Researcher: The target is the tail length tape measure protein, with this sequence: MVAKFTLKKNPTFKAKVSISRPGEEDGELEVTYRHLSQKQFQAISKPFQDKLAKLNEDEGDNQEEILYLMAGYIMDIAEGWELEDEFSHEVIVGMIGDYPRSFDAITSAYQREIWGLRQK

The starting minibinder is: SEEAEEAEAMIAELAKLAEEAEAEIDSIEAKMMKSGGKKRSKLQKELFFVLIDLFNYQAYYLFIALNQ

Here is the predicted structure of the unmutated complex.
Amino acid sequence: MVAKFTLKKNPTFKAKVSISRPGEEDGELEVTYRHLSQKQFQAISKPFQDKLAKLNEDEGDNQEEILYLMAGYIMDIAEGWELEDEFSHEVIVGMIGDYPRSFDAITSAYQREIWGLRQK
Amino acid sequence: SEEAEEAEAMIAELAKLAEEAEAEIDSIEAKMMKSGGKKRSKLQKELFFVLIDLFNYQAYYLFIALNQ
Repeated sequence: MVAKFTLKKNPTFKAKVSISRPGEEDGELEVTYRHLSQKQFQAISKPFQDKLAKLNEDEGDNQEEILYLMAGYIMDIAEGWELEDEFSHEVIVGMIGDYPRSFDAITSAYQREIWGLRQK
Repeated sequence: SEEAEEAEAMIAELAKLAEEAEAEIDSIEAKMMKSGGKKRSKLQKELFFVLIDLFNYQAYYLFIALNQ
């Protein structure tokens, strides 16, 4: 499809995400997600899965590379949040490293919202 | 149809696997709080793989729902 000139941004939506903290109450994070078409989502998901499969085959200590890939996926499905911290790959790497459940919470909220938007 | 019944059964199995993965994540995190050094690093890698499993179960949910 040929891109048209437009002044409008790509569609997005916001969702609140609860992130578990060890020994504390859940923290809330509002994320601005990209409203991806099924084709766009598949184009992001396929390379992510292929790279994970290769890292899964390695026996070495590759947890940091896996973490970087997970953060990259979040950058692919979202474009912002309501935190003072910059929405960036580096910051998200740190967040997942400190709060691994953040990956599940953010990706799960995305999938549930996208699936709900297609229920009609 | 037989295909619709199989899709529903697979969705139920994926839901069960997702619940088991969430419980496993709880277990690994508890072990990491009591661990250091190489044991903690090994548990962290294990944790990431279980998180990826959970992601894959949820992604496959969406894939099945879109192909019904």

Modeller: All structures and binding outcomes here are computed predictions, not experimental measurements.

Researcher: What comes of editing the binder from F to K at position 49 and F to I at position 63?

Modeller: The predicted effect is positive, and this variant becomes the parent sequence. On the binder's second helix, F49 lay against target N56 and I66; K49 stays against N56 and hydrogen bonds to its backbone. I63 grazes target Q49, where F63 had no steady partner. The new bond may help, but neither edit is tested alone.

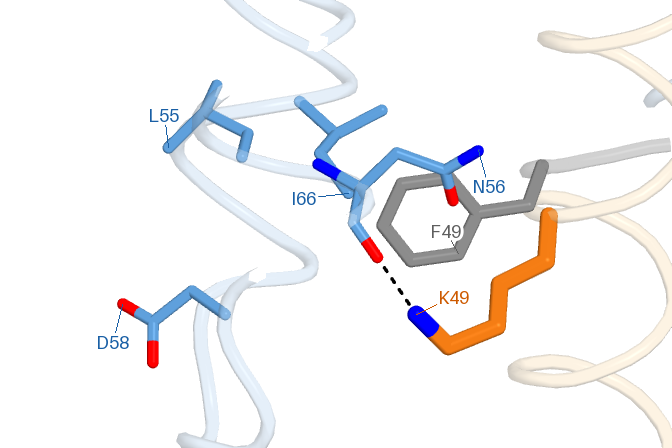
F to K at position 49, old side chain gray and new orange, with target L55, N56, D58 and I66 in blue. Each close-up shows one of several predicted models, with close polar atoms joined by dashes; the text follows the consensus of the predictions, so the two can differ.

Researcher: And A to T at position 59?

Modeller: That has a large positive predicted effect and is kept. Alanine hardly reached target Q49 and Q111. Threonine meets target F41 and Q49 and hydrogen bonds to Q111, so its methyl and hydroxyl seem to suit this partly polar patch.

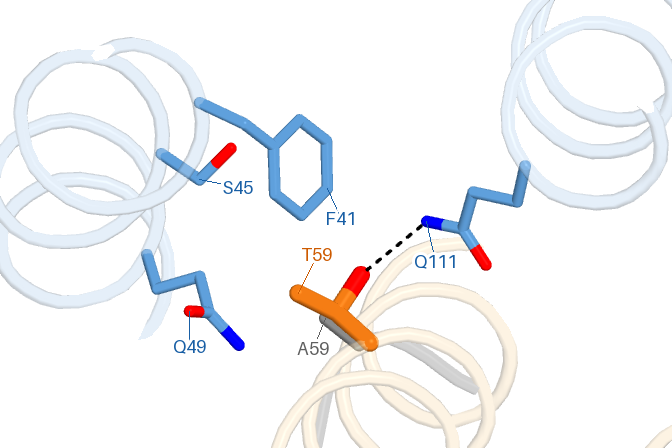
A to T at position 59, with target F41, Q49 and Q111.

Researcher: What about I to L at position 52 with F to I at position 55?

Modeller: The predicted effect is strongly negative, so the parent sequence stands. Binder residue 52 trades target N56 and I66 for Q49 and A53, residue 55 loses target Y73, and the binder shifts position. Removing a ring from an aromatic cluster is a plausible cause, though either edit could contribute.

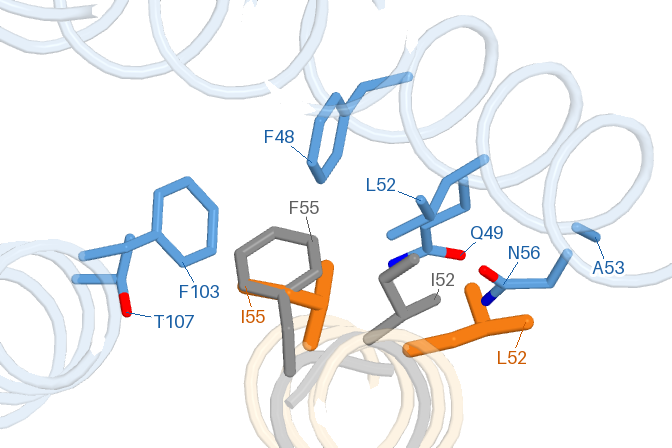
I to L at position 52 and F to I at position 55, with target F48, L52 and F103.

Researcher: L to S at position 66?

Modeller: Its predicted effect is negative, and leucine stays. L66 touched target Q38, W115 and R118. Serine keeps W115 and hydrogen bonds to Q38 but loses R118, while binder L62 and A65 each lose some packing. This end of the helix appears to need nonpolar bulk.

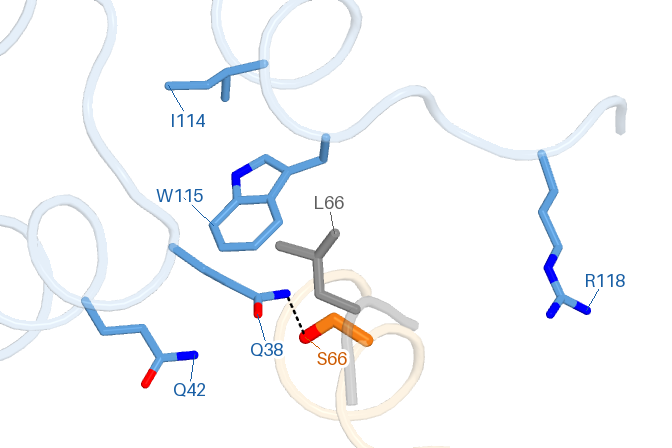
L to S at position 66, with target Q38, W115 and R118.

Researcher: How do L to F at position 54 and T to M at position 59 fare?

Modeller: The pair is negative in the prediction and is dropped. F54 rests against target D104, which leucine only brushed. M59 retains threonine's neighbours but loses the hydrogen bond to target Q111. That loss, or a ring beside a charged group, may be responsible.

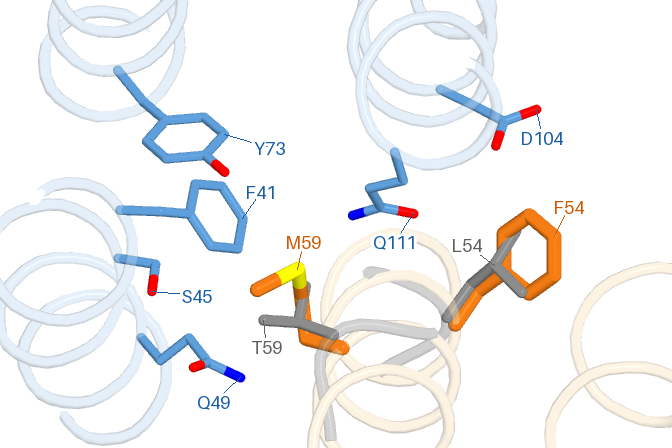
L to F at position 54 and T to M at position 59, with target F41, D104 and Q111.

Researcher: M to T at position 33?

Modeller: The predicted effect is neutral, leaving the parent sequence unchanged. M33, on the binder's first helix, touched target loop residues P22 and G23. Threonine makes no lasting contact, suggesting that this packing matters little.

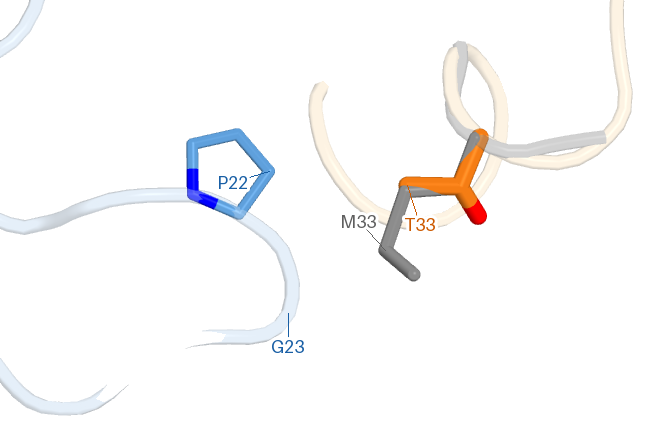
M to T at position 33, with target P22 and G23.

Researcher: What of I to Q at position 25 plus Y to Q at position 60?

Modeller: Together they have a negative predicted effect, so neither is kept. Q25 preserves isoleucine's contact with target R101 and adds a hydrogen bond, while Q60 gives up tyrosine's contact with target Q49. The lost ring may outweigh the added bond, but their effects cannot be separated.

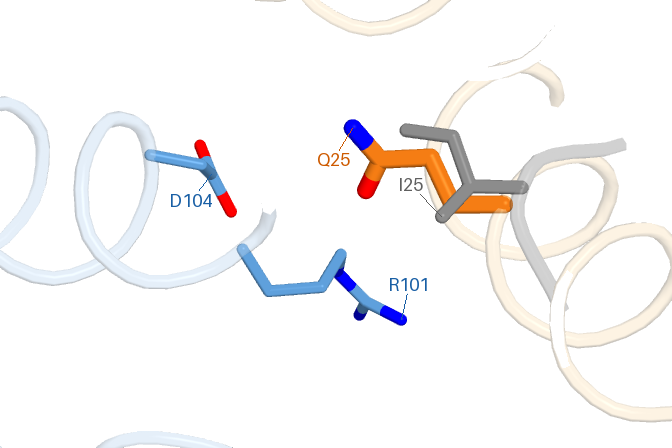
I to Q at position 25, with target R101 and D104.

Researcher: F to Y at position 48?

Modeller: Predicted binding is essentially unchanged, and phenylalanine remains. Binder F48 sits among target Q63, L67, M70, I96 and P100. Tyrosine fills the same site, exchanging packing against I96 for a hydrogen bond to its backbone, apparently an even trade.

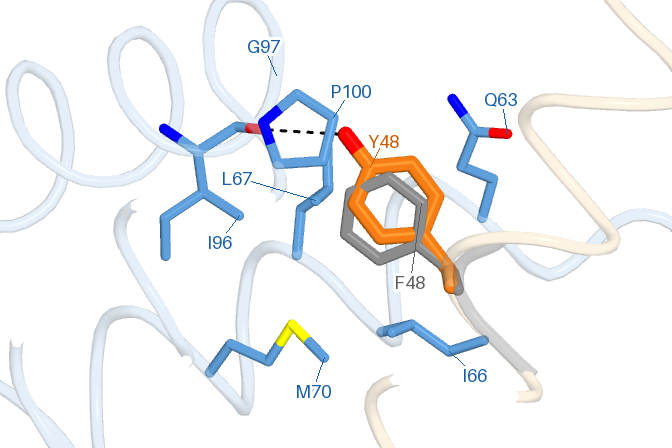
F to Y at position 48, with target L67, M70, I96 and P100.

Researcher: And K to S at position 38 with N to L at position 56?

Modeller: This variant is predicted to be neutral and is set aside. Binder position 38 has no steady partner either way. L56 replaces a hydrogen bond to target Q49 with packing against Q49 and A53, which may compensate.

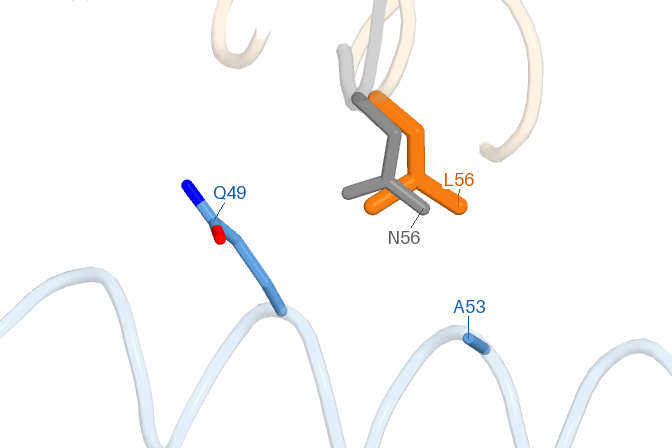
N to L at position 56, with target Q49 and A53.

Researcher: L to V at position 62?

Modeller: The predicted effect is negligible, so L62 stays. The shorter valine loses target F41 but still reaches Q111 and W115, which seems sufficient.

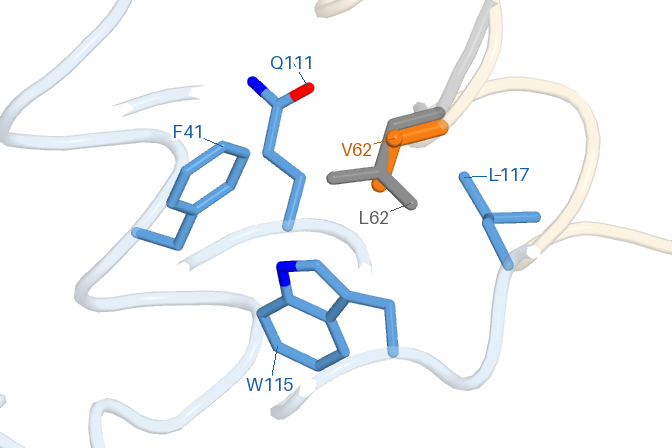
L to V at position 62, with target F41, Q111 and W115.

Researcher: What happens with Q to F at position 58 and L to E at position 62?

Modeller: A large negative effect is predicted, and both are discarded. F58 touches target S108 without glutamine's hydrogen bond. E62 keeps target Q111 and W115 but loses F41, and binder I63, A65 and L66 lose contacts too. Valine lost F41 harmlessly, so likelier causes are the charge beside W115 or the change at position 58.

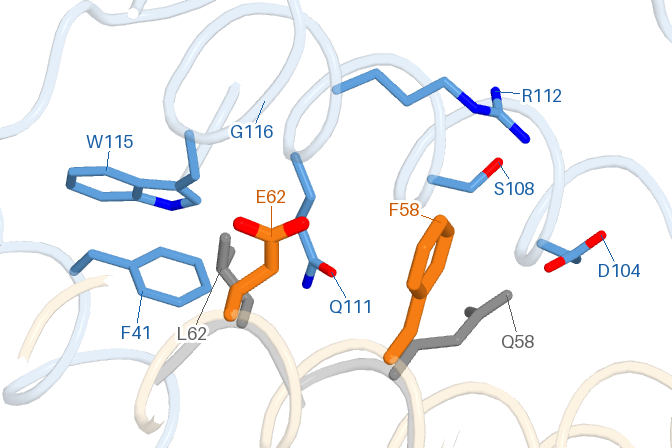
Q to F at position 58 and L to E at position 62, with target S108, Q111 and W115.

Researcher: Q to K at position 58 with Y to A at position 61?

Modeller: Here the predicted effect is positive, giving a new parent sequence. K58 keeps the hydrogen bond to target S108 and adds a salt bridge to D104. Y61 had no stable contact, and A61 just skims target W115. Nearby, binder A65 gains a backbone hydrogen bond to target R118, and L66 reaches target F41 and I114. Charge pairing plausibly helps, though removing the tyrosine may too.

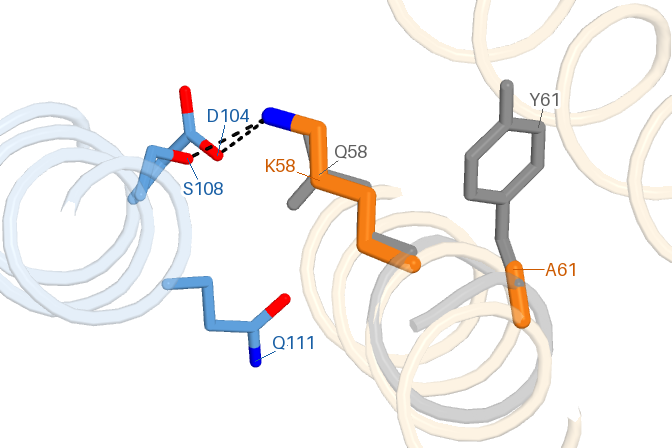
Q to K at position 58 and Y to A at position 61, with target D104, S108 and Q111.

Researcher: E to K at position 6 and Q to N at position 44?

Modeller: They come out neutral in the prediction and are not adopted. Binder position 6 has no steady contact before or after, and residue 44 merely swaps a glancing touch of target G97 for Q63 and P100.

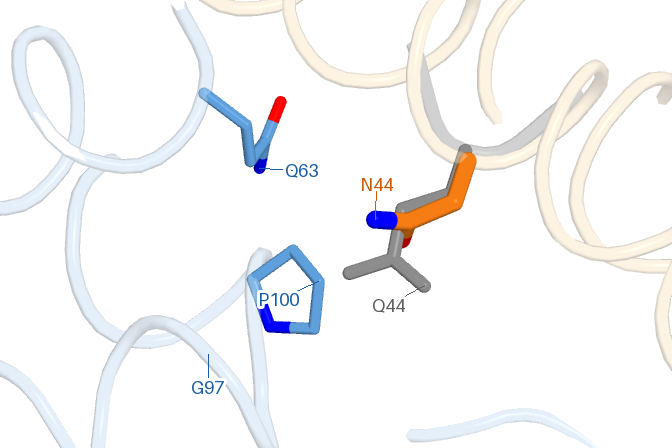
Q to N at position 44, with target Q63, G97 and P100.

Researcher: How about V to A at position 50 with A to L at position 65?

Modeller: No appreciable effect is predicted, so the parent sequence holds. Neither residue at position 50 engages the target. L65 keeps target W115 but loses R118, which bonds to the backbone of binder L66 instead, perhaps offsetting the loss.

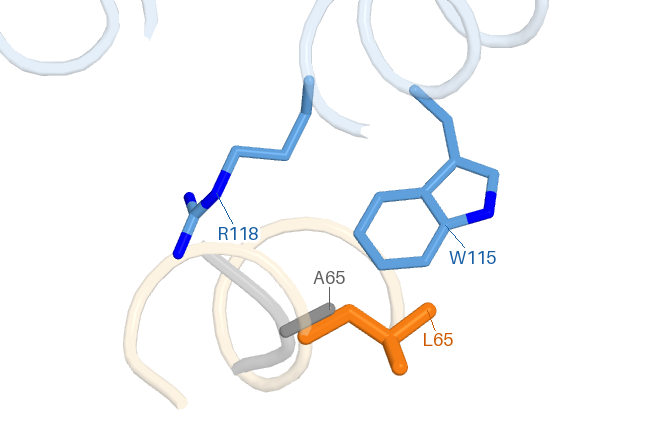
A to L at position 65, with target W115 and R118.

Researcher: D to E at position 26 with F to Y at position 48?

Modeller: The combined predicted effect is neutral, and neither carries forward. E26 loses aspartate's salt bridge to target R101. Y48 gives up packing against target M70 and I96 but bonds to the backbone of I96 and G97, while binder K45 pairs with target D61. Gains and losses may cancel.

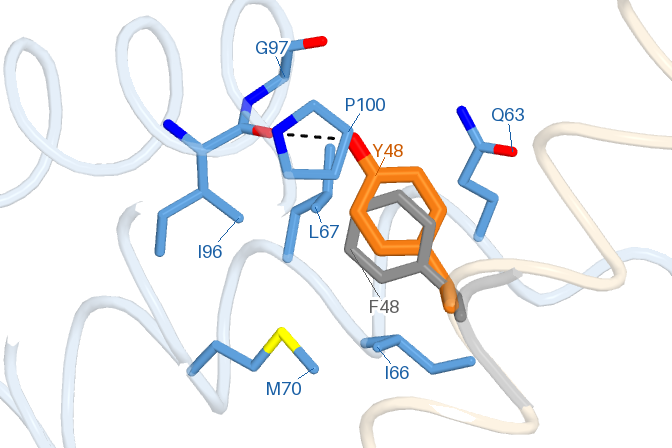
F to Y at position 48, with target M70, I96 and G97.

Researcher: And F to Y at position 48 with A to L at position 65?

Modeller: Again the prediction is neutral, with no change of parent sequence. Y48 makes the same exchange of packing for backbone bonds, and target R118 again switches from binder residue 65 to 66. Combining these trades brings no evident advantage.

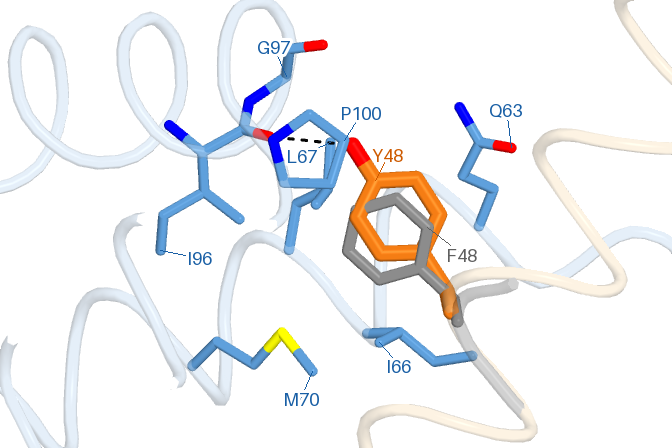
F to Y at position 48, with target L67, I96, G97 and P100.

Researcher: D to E at position 26 with N to D at position 67?

Modeller: Predicted binding stays level, so these are left out. The salt bridge from position 26 to target R101 disappears again, while D67 keeps asparagine's hydrogen bond to target Q42 and adds one to Q38. Either these balance or both matter little.

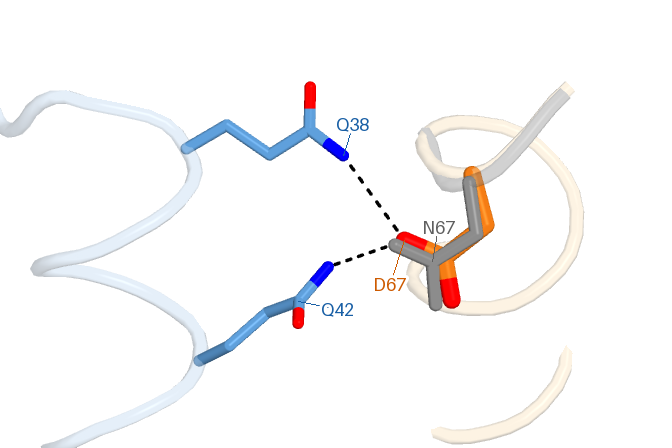
N to D at position 67, with target Q38 and Q42.

Researcher: What about F to V at position 55 and A to V at position 61?

Modeller: The predicted effect is sharply negative, and neither is retained. F55 contacted target F48, Q49, Y73, F103 and T107; valine reaches only F103. V61 loses a faint touch of target W115. An underfilled aromatic pocket is the likelier explanation, although the edits come together.

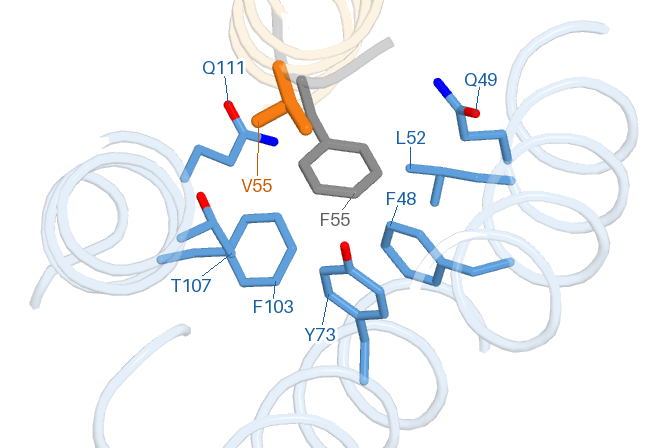
F to V at position 55, with target F48, Y73, F103 and T107.

Researcher: Which variant is best overall?

Modeller: The one carrying K49, K58, T59, A61 and I63, whose predicted binding is far better than the start's: SEEAEEAEAMIAELAKLAEEAEAEIDSIEAKMMKSGGKKRSKLQKELFKVLIDLFNYKTYALIIALNQ

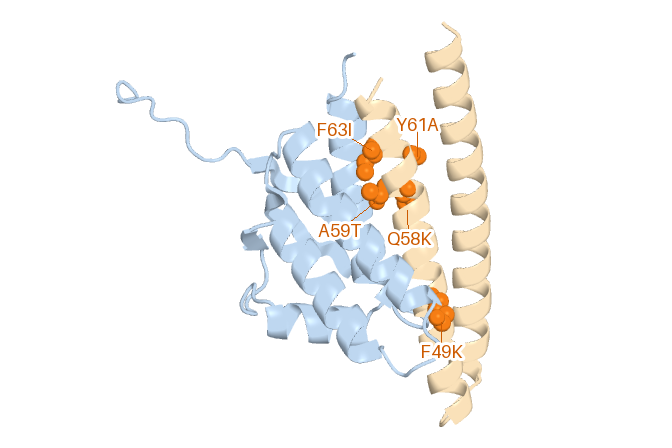
The final complex, target pale blue and binder pale orange, with side chains that differ from the start as orange spheres.

Researcher: What does this target want from a binder?

Modeller: The predictions favor a nonpolar face on the binder's second helix: an aromatic ring at 48, isoleucine at 52, phenylalanine at 55 among the target's aromatics, leucine or valine at 62, and leucine at 66. Alongside it they favor matched polar groups, most clearly T59 beside target Q111. Lysines at 49 and 58, facing target N56 and D104, have support only from paired edits.

They disfavor serine at 66. With less certainty, because the edits are paired, they also argue against smaller aliphatic residues at 55, methionine at 59 with phenylalanine at 54, glutamate at 62 with phenylalanine at 58, and glutamines at 25 and 60. An added hydrogen bond does not reliably improve predicted binding when it costs packing.